# Reading a nanobody interface on a BEN domain protein

The surface covered by this binder is a set of helices on BEN domain-containing protein 5-like from Rhipicephalinae ticks, whose sequence here may be just one domain. Hydrophobic side chains lie among acidic and basic ones. The binder is a 118-residue nanobody, with three variable loops (CDR1, CDR2 and CDR3) on a supporting framework.

Target sequence: MAPHSGPSKDSLFVKDLLLGIWPKDQLKNRSLQGKRCPRFPDRPAKAPLTPWKVEVMRDCYRRRLQRQGIPETLMPAALKQLNHFVVEKLADLERLAKR

Starting binder: QVKLEESGGGLVQAGGSLRLSCAASGSTSNILLMGWFRQAPGKEREFVADIIVSIGSTYYADSVKGRFTIYRDNYKNTVYLQMNSLKPEDTAVYYCNAWDLRSRREYWGQGTQVTVSS

Predicted complex (target, then binder):
Amino acid sequence: MAPHSGPSKDSLFVKDLLLGIWPKDQLKNRSLQGKRCPRFPDRPAKAPLTPWKVEVMRDCYRRRLQRQGIPETLMPAALKQLNHFVVEKLADLERLAKR
Amino acid sequence: QVKLEESGGGLVQAGGSLRLSCAASGSTSNILLMGWFRQAPGKEREFVADIIVSIGSTYYADSVKGRFTIYRDNYKNTVYLQMNSLKPEDTAVYYCNAWDLRSRREYWGQGTQVTVSS
Repeated sequence: MAPHSGPSKDSLFVKDLLLGIWPKDQLKNRSLQGKRCPRFPDRPAKAPLTPWKVEVMRDCYRRRLQRQGIPETLMPAALKQLNHFVVEKLADLERLAKR
Repeated sequence: QVKLEESGGGLVQAGGSLRLSCAASGSTSNILLMGWFRQAPGKEREFVADIIVSIGSTYYADSVKGRFTIYRDNYKNTVYLQMNSLKPEDTAVYYCNAWDLRSRREYWGQGTQVTVSS
């Protein structure tokens, strides 16, 4: 199943939500779940984003998708896309901090 | 507890404008989202616009994009909906909605009627 068909608006919403829930300086050197990158196993794992705030972000995104009429049968796949948007935003913030 | 009060509704001719206000009171420091939904007779409540309060980012339903503008006043815990180029199909009860970060609770206002005559 392909991800939902309107990704730029949903992507922007999730990336803005991340900044709305965490101050930008609390997003430095963080990862979604705190797991080591399999590609670079010698690097120390980054601290995870605060779990209860991640659940708030997930709940908020779910409600947006429900308002858009996403069927409940497609909701798990659509919510998986949230992880990708978060990872992209965290990577972007790391790149900007190194400038 | 958060209490939301809408105002600004009324009767207006097609092509006209209205500005709705939603004032939040009570324990408002953790509100993440504020916005507007509407419900026409015999239809489901539908999303109109919302704003992420802390950073000011705004989002609109396609049916109102370009005609409606949501914005906030940080000092008054108030969110506004400027509605321009109104159409008869915009006729509905408009509800303010707020979503609290910490409690994960939604709050709704009582609604304000907007009627657009053709």

Numbering runs sequentially along each chain and follows no antibody scheme. Every structure and binding outcome here is computed, and nothing has been measured.

At the start, CDR1 and CDR2 cover the target from Phe13 to Ile21, with CDR1 also reaching Cys60. CDR3 lies along the target from Trp52 to Arg63, and the framework meets target Lys9 and Arg67. Each design edits the best binder so far, called the reference.

## Arginine 104 to methionine

Changing arginine 104 to methionine is predicted to reduce affinity. In CDR3, Arg104 lies against target Glu55 and Val56 and forms a salt bridge with Asp59. Methionine still touches Val56 and Asp59, but has no charge to offer this acidic patch, which probably explains the loss. The starting design remains the reference.

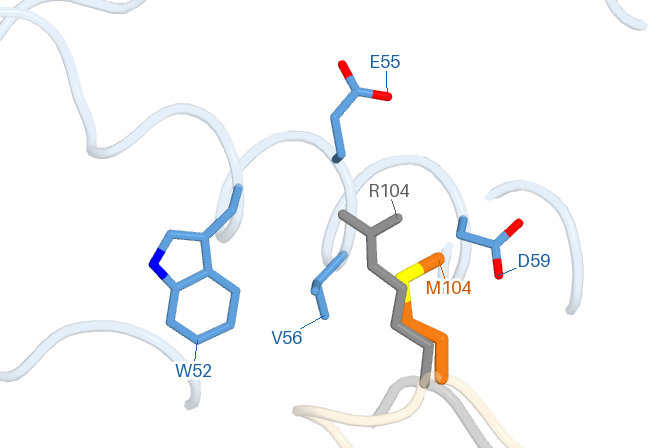
Arginine 104 to methionine near target Glu55, Val56 and Asp59, with the old side chain gray, the new one orange and the target's residues blue. The close-ups each come from a single predicted structure, whose polar contacts are dashed; the discussion ignores those that don't recur across predictions.

## Isoleucine 55 to valine

The variant with isoleucine 55 changed to valine is a weaker predicted binder than the reference. Ile55, in CDR2, rests on target Asp16 and Leu19, whereas the shorter valine keeps only Leu19. The salt bridge from binder Asp62 to target Lys9 also disappears. Reach seems to matter here, and isoleucine stays.

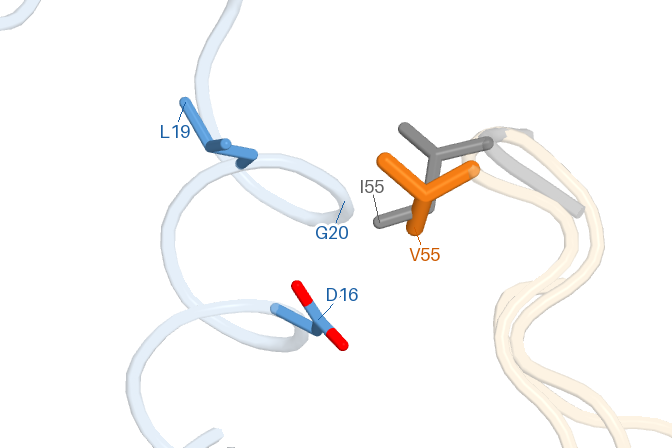
Isoleucine 55 to valine beside target Asp16, Leu19 and Gly20.

## Isoleucine 52 to threonine

With isoleucine 52 changed to threonine, computed affinity comes out far behind the reference. Ile52, also in CDR2, sits against target Asp16 and Leu17. The variant has no reliable pose, so its contacts cannot be read. A smaller, polar side chain plausibly covers the leucine poorly. The edit is dropped.

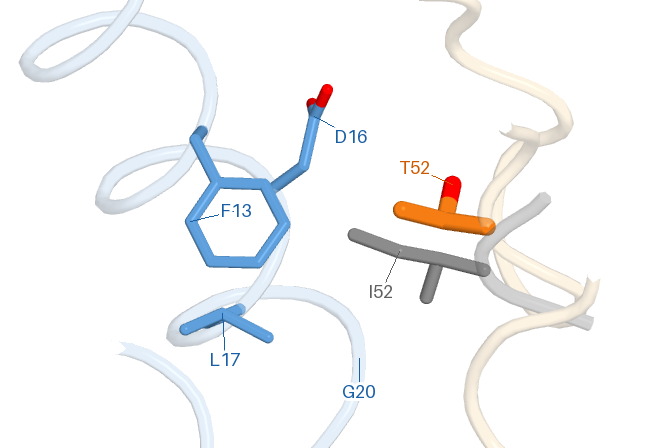
Isoleucine 52 to threonine with target Phe13, Asp16, Leu17 and Gly20.

## Leucine 32 to valine, arginine 104 to glutamate

Incorporating leucine 32 to valine and arginine 104 to glutamate is expected to reduce affinity sharply. In CDR1, Leu32 spans target Leu17 and Ile21, but valine reaches only Ile21. Glu104 keeps target Val56, loses the salt bridge and brings negative charge toward an acidic patch. Either edit could hurt, and neither is kept.

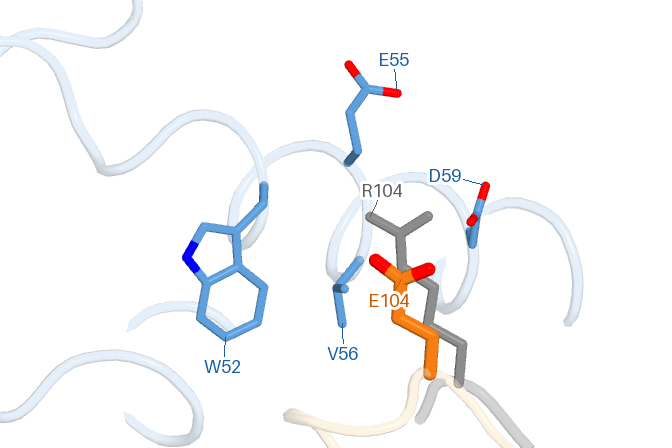
Arginine 104 to glutamate near target Glu55, Val56 and Asp59.

## Tyrosine 59 to phenylalanine, serine 103 to threonine

The variant combining tyrosine 59 to phenylalanine with serine 103 to threonine is a stronger predicted binder than the reference. In CDR2, Tyr59 lies against target Phe13 and Asp16 and hydrogen-bonds to the aspartate. Phenylalanine gives up that bond but adds contact with target Leu12. Neither residue at 103, in CDR3, touches the target steadily. Better hydrophobic packing is a possible cause, though the edits cannot be credited separately. Both enter the new reference.

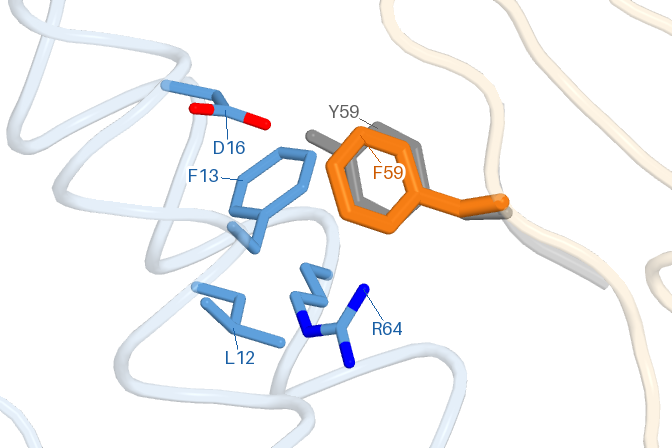
Tyrosine 59 to phenylalanine beside target Leu12, Phe13 and Asp16.

## Leucine 32 to arginine, phenylalanine 59 to tyrosine

With leucine 32 to arginine and phenylalanine 59 to tyrosine, modelled affinity falls far behind the reference. Leu32 covers target Leu17, Gly20 and Ile21, and Phe59 covers target Leu12, Phe13 and Asp16. No dependable pose emerges for the variant. Since the starting design accommodates Tyr59, suspicion falls on the charge placed against a hydrophobic patch. Both edits are discarded.

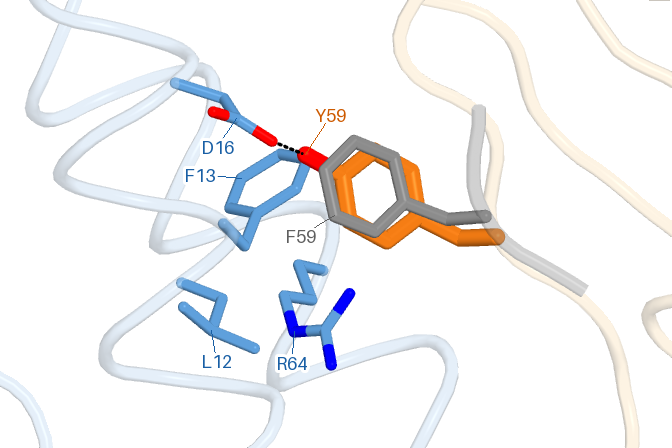
Phenylalanine 59 to tyrosine with target Leu12, Phe13 and Asp16.

## Isoleucine 55 to leucine, leucine 101 to methionine

Incorporating isoleucine 55 to leucine and leucine 101 to methionine is predicted to leave affinity about the same. Leu55 keeps target Asp16 and Leu19 but loses Gly20. In CDR3, Met101 retains the contact with target Trp52 and adds Ile21. Both swaps preserve hydrophobic character and approximate size, which may be why they are tolerated together. The reference is unchanged.

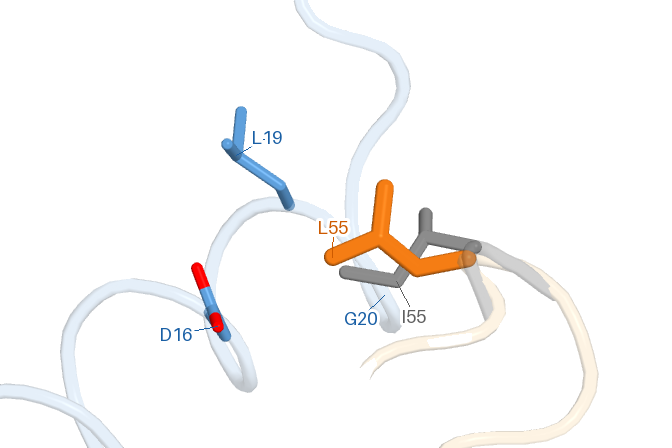
Isoleucine 55 to leucine beside target Asp16, Leu19 and Gly20.

## Asparagine 97 to tryptophan, tryptophan 99 to valine

The variant with asparagine 97 to tryptophan and tryptophan 99 to valine is much like the reference in predicted binding. In CDR3, Asn97 hydrogen-bonds to target Arg63, while Trp99 covers target Val56, Asp59, Cys60 and Arg63. Their replacements only graze the target. Binder Phe47 and Asp50 gain contact with target Arg67, which may compensate, but the contacts do not fully explain the tie. Neither edit is adopted.

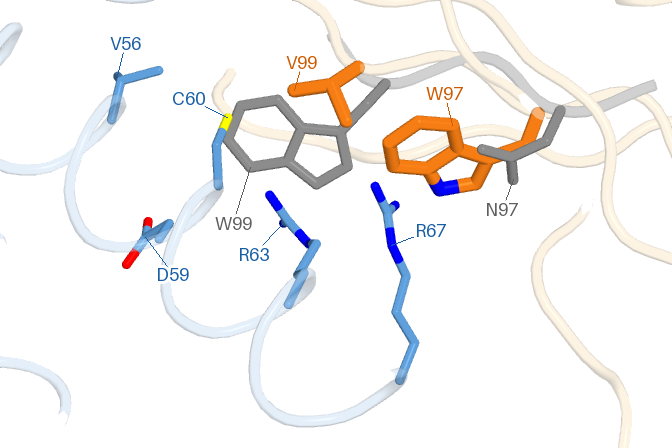
Asparagine 97 to tryptophan and tryptophan 99 to valine near target Val56, Asp59, Cys60, Arg63 and Arg67.

## Serine 57 to alanine, arginine 104 to lysine

With serine 57 to alanine and arginine 104 to lysine, computed affinity comes out far behind. In CDR2, Ser57 hydrogen-bonds to target Asp16, whereas Ala57 merely brushes target Gly20 and Ile21. Lys104 leaves the acidic patch for target Arg62 and Gln66. Such different partners suggest that the whole binder has shifted, even though its charge is preserved. Which edit is responsible is unclear, and the reference stands.

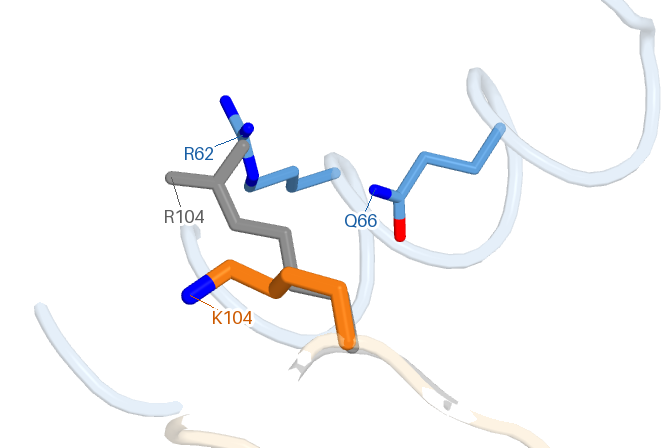
Arginine 104 to lysine near target Arg62 and Gln66, with the old binder laid onto the new pose.

## Leucine 33 to isoleucine, phenylalanine 59 to methionine

Incorporating leucine 33 to isoleucine and phenylalanine 59 to methionine is expected to lower affinity greatly. Leu33, in CDR1, bridges target Phe13 and Cys60, while isoleucine only skims Cys60 and Arg63. Met59 keeps target Phe13 but exchanges Leu12 and Asp16 for Arg64. Both replacements are hydrophobic, so shape is the likely problem. Neither is retained.

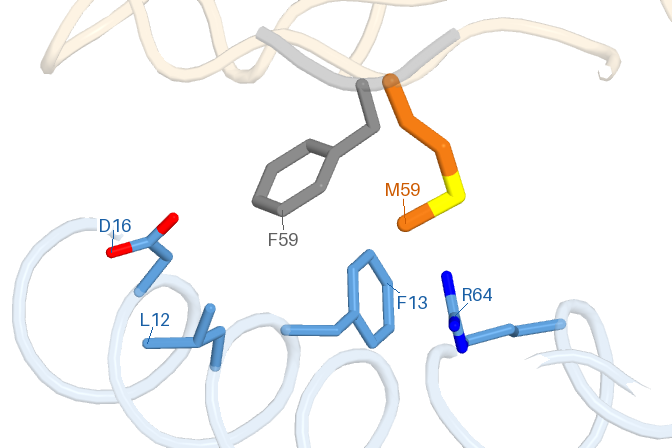
Phenylalanine 59 to methionine among target Leu12, Phe13, Asp16 and Arg64.

## Phenylalanine 59 to lysine

The phenylalanine 59 to lysine variant is a far weaker predicted binder than the reference. Lysine abandons the ring's contacts with target Leu12, Phe13 and Asp16 and lies against Arg64, another positive charge. Binder Leu32 also loses target Leu17. Lost packing and repulsion probably combine, so phenylalanine stays.

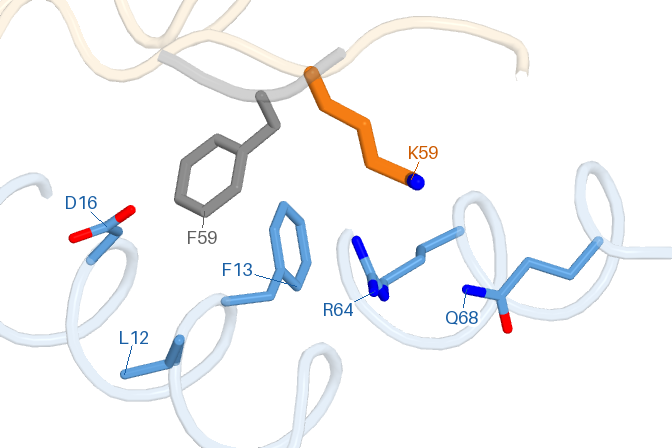
Phenylalanine 59 to lysine with target Leu12, Phe13, Asp16 and Arg64.

## Serine 57 to alanine, phenylalanine 59 to tyrosine

With serine 57 to alanine and phenylalanine 59 to tyrosine, modelled affinity comes out about even. Ala57 still touches target Asp16 but cannot hydrogen-bond through its side chain. Tyr59 supplies a bond to that aspartate and keeps target Phe13, while losing Leu12. One hydroxyl may be standing in for the other. The serine is thus dispensable in this setting, but the reference does not change.

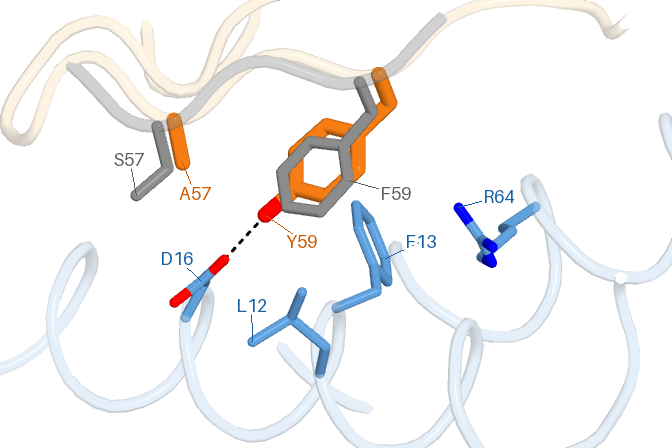
Serine 57 to alanine and phenylalanine 59 to tyrosine beside target Leu12, Phe13 and Asp16.

## Leucine 33 to asparagine, glutamate 106 to tryptophan

Incorporating leucine 33 to asparagine and glutamate 106 to tryptophan is predicted to reduce affinity severely. The first puts a polar group where leucine meets target Phe13 and Cys60. The second removes the CDR3 charge that pairs with target Arg63 and Arg67. The variant has no trustworthy pose, and either change could account for that. Both are set aside.

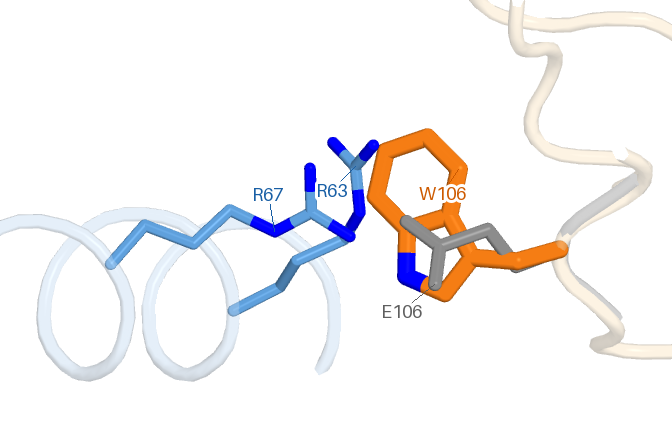
Glutamate 106 to tryptophan near target Arg63 and Arg67, with the variant laid onto the earlier design's pose.

## Serine 57 to threonine, phenylalanine 59 to tyrosine

The variant with serine 57 to threonine and phenylalanine 59 to tyrosine is a much weaker predicted binder than the reference. Tyr59 again meets target Phe13 and bonds to Asp16, but Thr57 loses serine's hydrogen bond and hardly touches that aspartate. This design differs from the tolerated Ala57 and Tyr59 pair only at 57, which implicates threonine. Its branched side chain may fit poorly there. The reference holds.

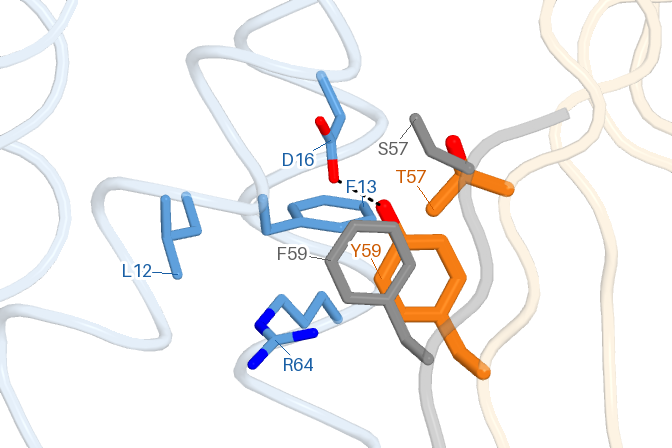
Serine 57 to threonine and phenylalanine 59 to tyrosine near target Leu12, Phe13 and Asp16.

## Isoleucine 52 to valine, arginine 102 to isoleucine

With isoleucine 52 to valine and arginine 102 to isoleucine, computed affinity trails the reference by a wide margin, and no reliable pose is found. Ile52 rests on target Asp16 and Leu17, while Arg102, in CDR3, has no steady partner in the reference. Together with the threonine result, this suggests that position 52 needs isoleucine's bulk, although an effect from 102 cannot be excluded. Neither edit survives.

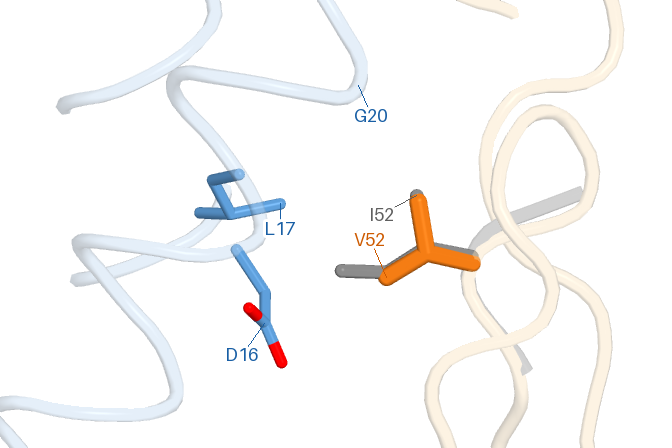
Isoleucine 52 to valine beside target Asp16, Leu17 and Gly20.

## Tryptophan 99 to tyrosine

Changing tryptophan 99 to tyrosine is predicted to boost affinity. Tyrosine keeps the packing against target Val56, Asp59, Cys60 and Arg63 and adds a hydrogen bond to Asp59. Binder Phe47 and Asp50 engage target Arg67 as Glu106 releases it, and binder Leu101 gains target Val56. A ring with a polar tip appears to suit this mixed surface. The edit is carried forward.

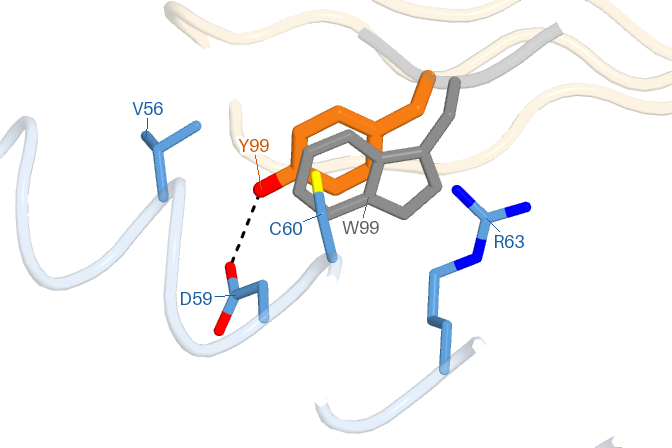
Tryptophan 99 to tyrosine against target Val56, Asp59, Cys60 and Arg63.

## The resulting binder

The best design carries tyrosine 59 to phenylalanine, serine 103 to threonine and tryptophan 99 to tyrosine. It is predicted to bind far better than the starting design, and its interface is modelled with confidence.

Final binder: QVKLEESGGGLVQAGGSLRLSCAASGSTSNILLMGWFRQAPGKEREFVADIIVSIGSTFYADSVKGRFTIYRDNYKNTVYLQMNSLKPEDTAVYYCNAYDLRTRREYWGQGTQVTVSS

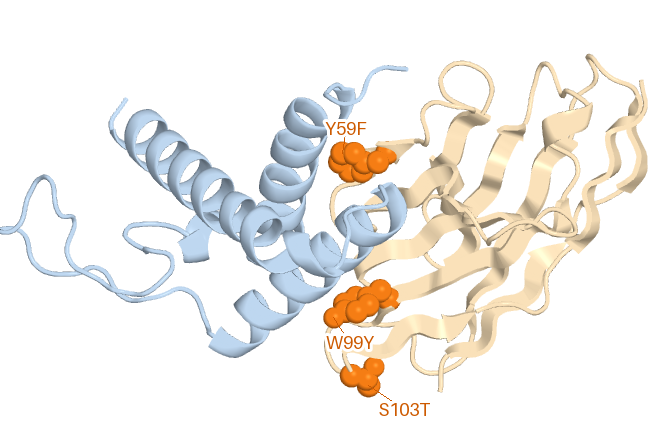
The whole final complex, with the target pale blue, the binder pale orange and the side chains that differ from the start as orange spheres.

## What this target wants from a binder

The predictions favor well-fitted hydrophobic side chains over the target's Leu12 to Ile21 stretch. Binder position 52 prefers isoleucine, and 55 takes isoleucine or apparently leucine. Leucines at 32 and 33 look worth keeping, though they were only changed alongside other edits. Position 59 favors an aromatic ring, either phenylalanine or tyrosine. Position 57 suits a small residue: serine, or alanine when Tyr59 bonds to target Asp16.

Along the target's Trp52 to Arg67 stretch, the predictions favor packing combined with matched polar groups. The binder does best with tyrosine at 99 and arginine at 104, both engaging target Asp59, and has a hydrophobic residue at 101 against target Trp52. Binder Asp50 and Glu106 complement target Arg67 and Arg63.

The predictions argue against shortening the side chains at binder positions 52 and 55, placing threonine at 57 or lysine at 59, and removing the positive charge at 104. Polar or charged residues at 32 and 33 also appear risky.